An antibody Fv against a bacterial VOC domain-containing protein

The surface to keep in mind is a loop carrying prolines, glutamines and an arginine, together with a histidine on a nearby strand. It belongs to a bacterial VOC domain-containing protein, and it is the patch that our binder, an antibody Fv, covered. The structures and binding effects I will describe may be plausible, but all were computed and none was measured.

Here is the target: MTTANGVTLDFATVDIDIPVQHYAFLVSEDEFDAILARLVEGGIPVQADPQGRHPGRINRNDGGRGVYFSDPSGHGMEAFTRPYGSDPSSPLNGVTQDVPGAR

And here is the starting antibody: VH: EVQLVESGGGLVQPGRSLRLSCAASGFTFSENLMHWVRQVPGKGLEWVSGININGSNIGYVKSVKGRFTISRDNAKNSLYLQMNSLRAEDTALYYCVKDDYDDDTGITNLSWGQGTLVTVSS VL: DIQMTQSPSTLSASVGDRVTITCRASQSVYDYLAWYQQKPGKAPKFLIYKASNLSRGTPSRFSGSGDGTEFSLTISSLQPDDFATYYCLEDKMIEATFGQGTKVEIK

Numbering runs sequentially along each chain, without an antibody scheme, and binder residues are marked VH or VL. At the start, the second heavy-chain CDR lay along the target loop, from Pro45 to Pro55. The third heavy-chain CDR held target Arg53, while the third light-chain CDR met target His22, Pro50 and Gln51. Each mutant was made from the best design so far, which I will call the parent sequence, and was compared with it.

The first mutant combined VH Asn54Met, VH Asn57Gln and VL Ile94Gln, and it came out behind in the prediction. VH Asn54 had rested on target Pro55, VH Asn57 had hydrogen-bonded to target Gln47 and the backbone of Gln51, and VL Ile94 had grazed target Pro50 and Gln51. The mutant could not be placed reliably on the target, so I cannot say which change did the harm.

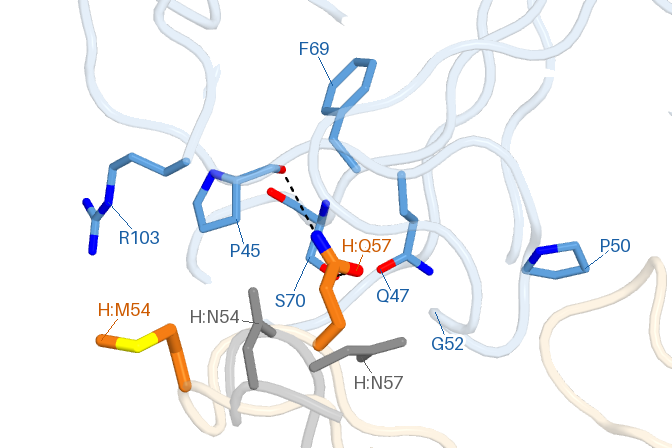
VH Asn57Gln and Asn54Met are shown near target Pro45, Gln47 and Gly52, with old side chains in gray, new ones in orange and target residues in blue. Dashes in these pictures mark polar contacts in a single prediction; the text follows the consensus of the predictions, so the two can differ.

Next came VH Asp99Tyr alone, and its predicted effect was negative. The aspartate had formed a salt bridge with target Arg53, and with tyrosine there the model found no dependable arrangement. Tyrosine is neutral and much bulkier, so lost charge pairing is a likely reason, perhaps along with crowding.

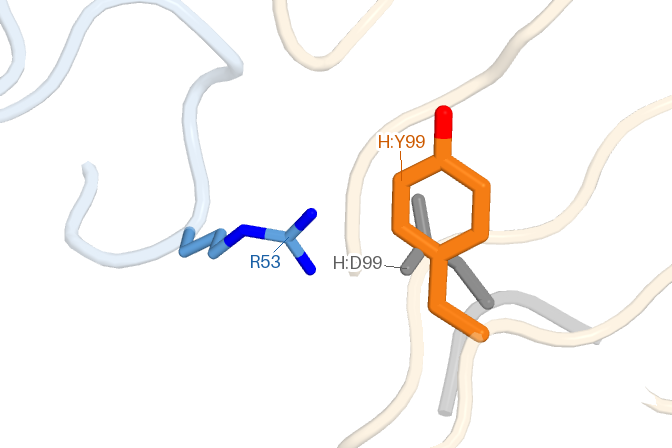
VH Asp99Tyr is laid onto the parent's pose beside target Arg53.

With VL Lys92Phe, the design came out ahead in the prediction. The lysine had leaned on target His22. Phenylalanine kept that contact and also lay against target Pro50, while a backbone hydrogen bond formed to target Gln51. Flat aromatic rings pack well against histidine and proline, which may explain the gain. Elsewhere, VH Lys62 in the framework picked up a salt bridge with target Asp17. This mutant became the parent sequence.

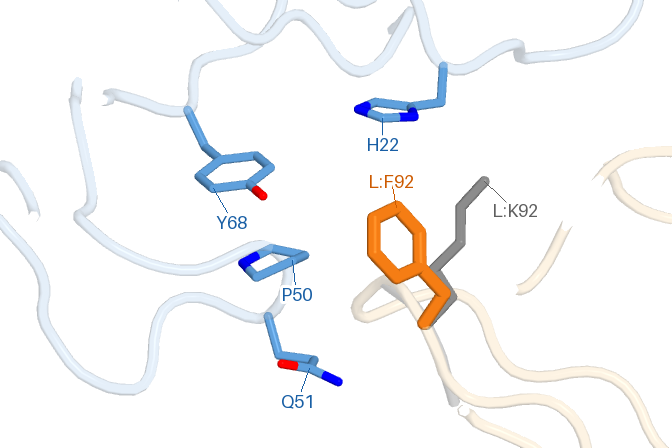
VL Lys92Phe is shown with target His22, Pro50, Gln51 and Tyr68.

For VH Leu33Tyr, VH Tyr101Trp and VL Phe92Val together, the predicted effect was strongly negative. VH Leu33, in the first CDR, had sat against target Gln51 and Arg53, and VH Tyr101 against that same arginine. Both grew larger, while VL position 92 lost its ring. Crowding on one side and a gap on the other are conceivable, but there was no trustworthy complex in which to check.

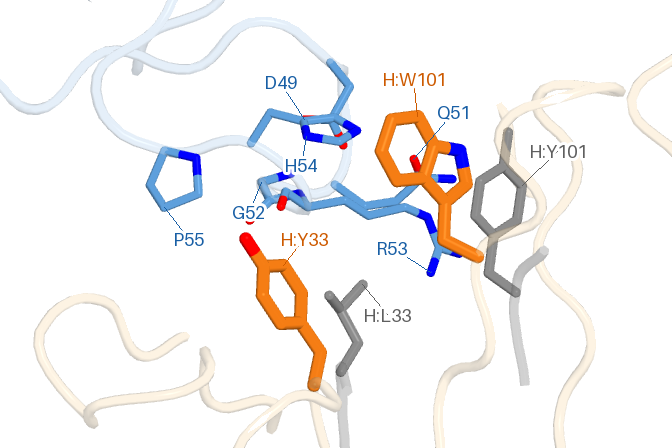
VH Leu33Tyr and Tyr101Trp are overlaid on the parent's pose near target Gln51, Arg53 and His54.

The single change VL Ile94Asp came out far behind in the prediction. Isoleucine had only brushed target Pro50 and Gln51, yet the mutant had no settled position on the target. Such light contacts do not explain so large a loss. One possibility is that a charge was poorly tolerated in a partly sheltered spot.

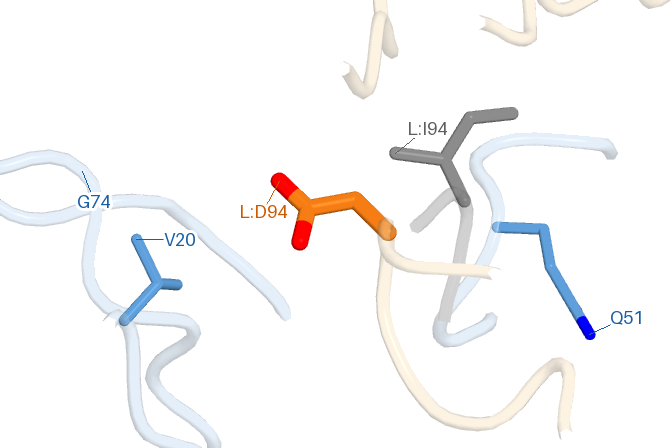
VL Ile94Asp is placed on the parent's pose with target Val20, Gln51 and Gly74.

Another mutant carried VH Asn109Phe, VL Asp91Asn and VL Met93Gly, with a large negative predicted effect. VH Asn109 had made no lasting target contact, VL Asp91 had a backbone hydrogen bond to target Gln51, and VL Met93 had covered target Pro50. The new binding geometry was uncertain. Glycine removes a packing side chain and loosens the backbone, which makes it a suspect, but its effect was not isolated.

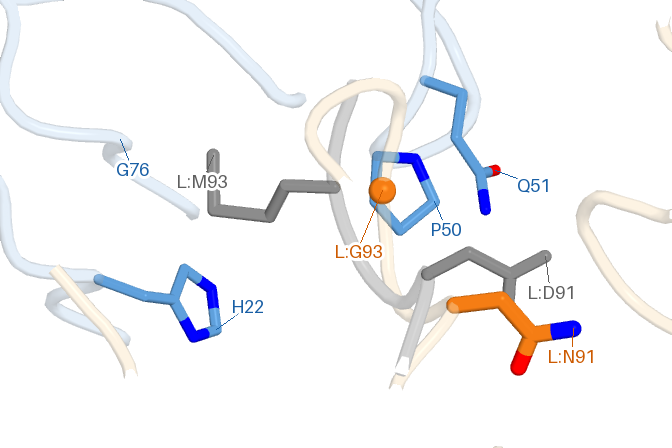
VL Met93Gly and Asp91Asn are superimposed on the parent's pose by target His22, Pro50 and Gln51.

Then VL Phe92Leu was tried by itself, and the prediction put it far behind. Where phenylalanine had spanned target His22 and Pro50, leucine gave no convincing complex. Since leucine is also hydrophobic, I infer that greasiness alone was insufficient. Even the original lysine had supported a defined complex, so the shorter, branched shape may have fitted badly.

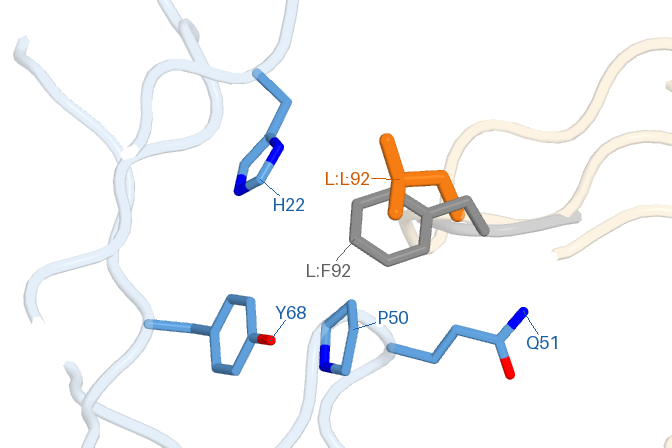
VL Phe92Leu appears among target His22, Pro50, Gln51 and Tyr68.

The pair VH Ile53Pro and VH Ser56Leu, both in the second CDR, had a positive predicted effect. Proline lay against target Pro55, as isoleucine had. Leucine kept the serine's contact with target Pro45 and extended to target Arg103. The proline may have stiffened the CDR, and the leucine offered more nonpolar surface, but neither can be credited alone. Both were carried forward into the parent sequence.

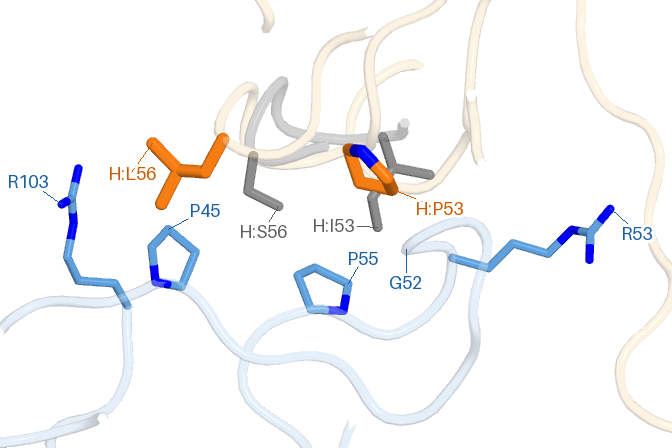
VH Ile53Pro and Ser56Leu are drawn with target Pro45, Pro55 and Arg103.

In the third heavy-chain CDR, VH Tyr101Asn with VH Asp103Gly came out behind in the prediction. The tyrosine had lain against target Arg53, and the aspartate had hydrogen-bonded to target His54. Afterwards, the asparagine only skimmed those residues, and the glycine scarcely reached the histidine. The smaller side chains apparently left this stretch of the target loop poorly held.

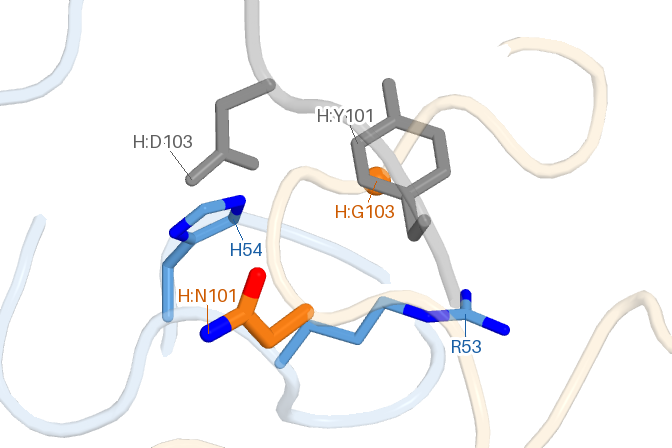
VH Tyr101Asn and Asp103Gly are shown by target Arg53 and His54, with the old binder laid onto the new pose.

When VH Asn109Arg was paired with VL Phe92Ile, the predicted effect was sharply negative. Neither residue at VH position 109 engaged the target consistently. VL Ile92 preserved the backbone hydrogen bond to target Gln51 but lost the packing against His22 and Pro50. That agrees with the leucine result and suggests that the ring supplied something the hydrogen bond could not, although the new arginine may also have cost something.

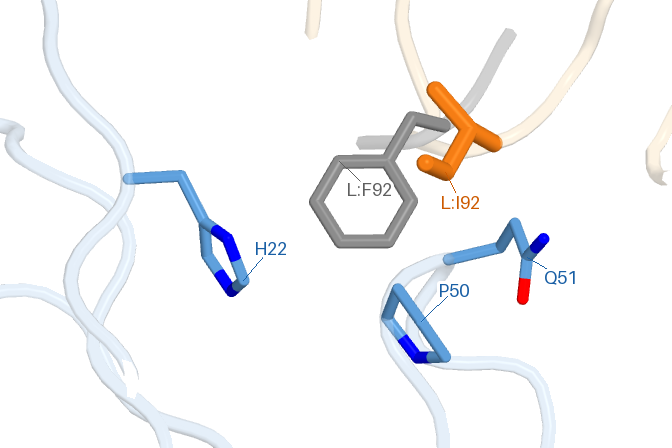
VL Phe92Ile is seen with target His22, Pro50 and Gln51.

A mutant with VH Leu33Glu, VH Tyr101Ile and VL Phe92Gly fell far behind in the prediction. It put a charge where leucine had touched target Gln51, and it removed the rings that had met target Arg53, His22 and Pro50. No reliable structure of the complex emerged, and any of these changes could have contributed.

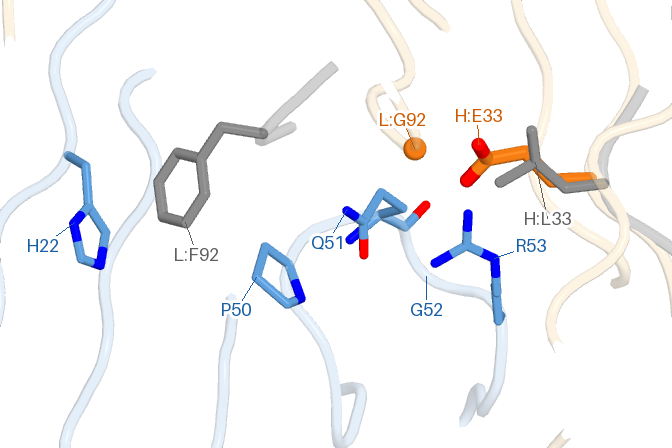
VL Phe92Gly and VH Leu33Glu are laid onto the parent's pose near target His22, Pro50, Gln51 and Arg53.

The combination of VH Leu33Tyr, VH Asn52His and VH Pro53Ile had a strongly negative predicted effect. In the parent sequence, these positions had met target Gln51, Gly52 and Pro55 respectively, with the asparagine hydrogen-bonding to the glycine's backbone. The mutant's placement was unresolved. Larger rings may not have fitted so close to the target backbone, but undoing the proline complicates that reading.

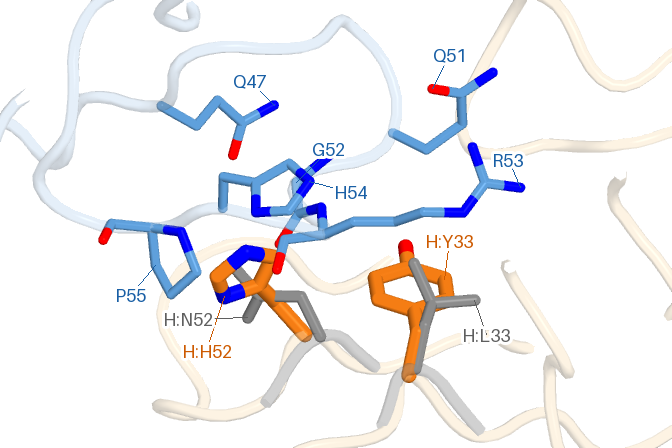
VH Asn52His and Leu33Tyr are overlaid on the parent's pose beside target Gln51, Gly52 and Arg53.

VL Ile94Leu came out about level in the prediction. Like isoleucine, leucine made only glancing contact with target Pro50 and Gln51. Set beside the aspartate result, this suggests that nonpolar character mattered more here than exact shape. The parent sequence kept its isoleucine.

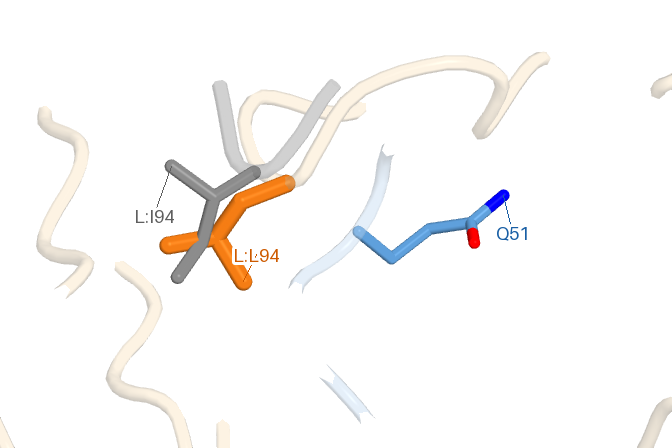
VL Ile94Leu is shown next to target Gln51.

The predicted effect of VH Pro53Gln with VH Asn57Val was negative. Glutamine traded the proline's contact with target Pro55 for contact with target Arg53 and a hydrogen bond to its backbone. Valine rested against target Gln47, but could not make the asparagine's hydrogen bonds to that residue and the Gln51 backbone. The new interactions apparently did not repay the lost ones.

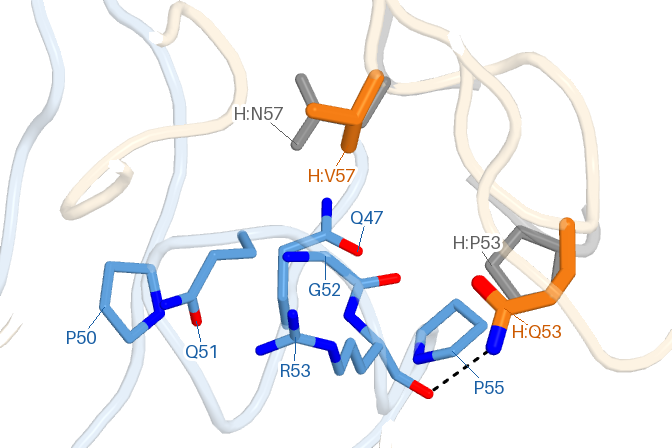
VH Asn57Val and Pro53Gln appear with target Gln47, Gln51, Arg53 and Pro55.

A mutant bearing VH Asn57Leu, VH Thr108Asp and VL Asp91Tyr came out ahead in the prediction. VH Leu57 gave up the asparagine's hydrogen bonds and only grazed target Gln47, Gln51, Gly52 and Ser70. VH Asp108, however, formed a salt bridge with target Arg53, which threonine had hardly reached. VL Tyr91 kept the backbone hydrogen bond to target Gln51, and VL Tyr32 came to rest on that glutamine as VH Leu33 left it. The added charge pairing is an attractive explanation, but it was never tested alone. All three changes were kept.

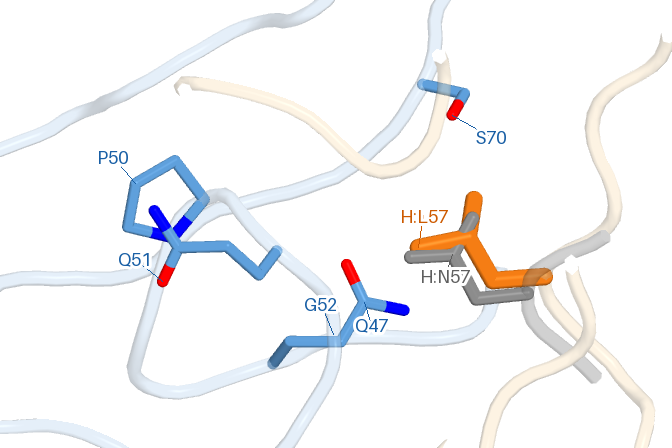
VH Asn57Leu is drawn with target Gln47, Gln51, Gly52 and Ser70.

That mutant was the best design overall, far ahead of the start in the prediction. It carried VH Ile53Pro, Ser56Leu, Asn57Leu and Thr108Asp, along with VL Asp91Tyr and Lys92Phe.

Here is its sequence: VH: EVQLVESGGGLVQPGRSLRLSCAASGFTFSENLMHWVRQVPGKGLEWVSGINPNGLLIGYVKSVKGRFTISRDNAKNSLYLQMNSLRAEDTALYYCVKDDYDDDTGIDNLSWGQGTLVTVSS VL: DIQMTQSPSTLSASVGDRVTITCRASQSVYDYLAWYQQKPGKAPKFLIYKASNLSRGTPSRFSGSGDGTEFSLTISSLQPDDFATYYCLEYFMIEATFGQGTKVEIK

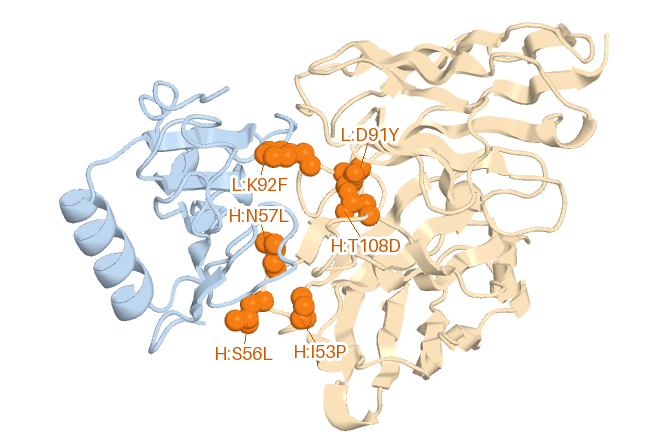
The whole final complex is shown with the target in pale blue, the binder in pale orange and the side chains that differ from the start as orange spheres.

So what did this target want from a binder? Most clearly, the predictions favored an aromatic ring, phenylalanine, at VL position 92, lying across target His22 and Pro50. Around target Arg53 they favored acidic side chains and aromatic packing, supplied by VH Asp99, Asp108 and Tyr101, with VH Asp103 bonding to neighboring target His54. Along the rest of the loop, the favored design kept the small, polar VH Asn52 at the backbone of target Gly52, and set nonpolar VH Pro53 and Leu56 against target Pro55 and Pro45. The hydrogen bonds of VH Asn57 were dispensable in at least one combination.

The predictions argued against replacing the VL Phe92 ring with a branched aliphatic side chain, giving up VH Asp99 for tyrosine, or putting aspartate at VL position 94, where isoleucine and leucine served about equally. With less certainty, because those changes came in groups, they also favored leaving VH Leu33, Asn52, Tyr101 and Asp103, and VL Met93, as they were.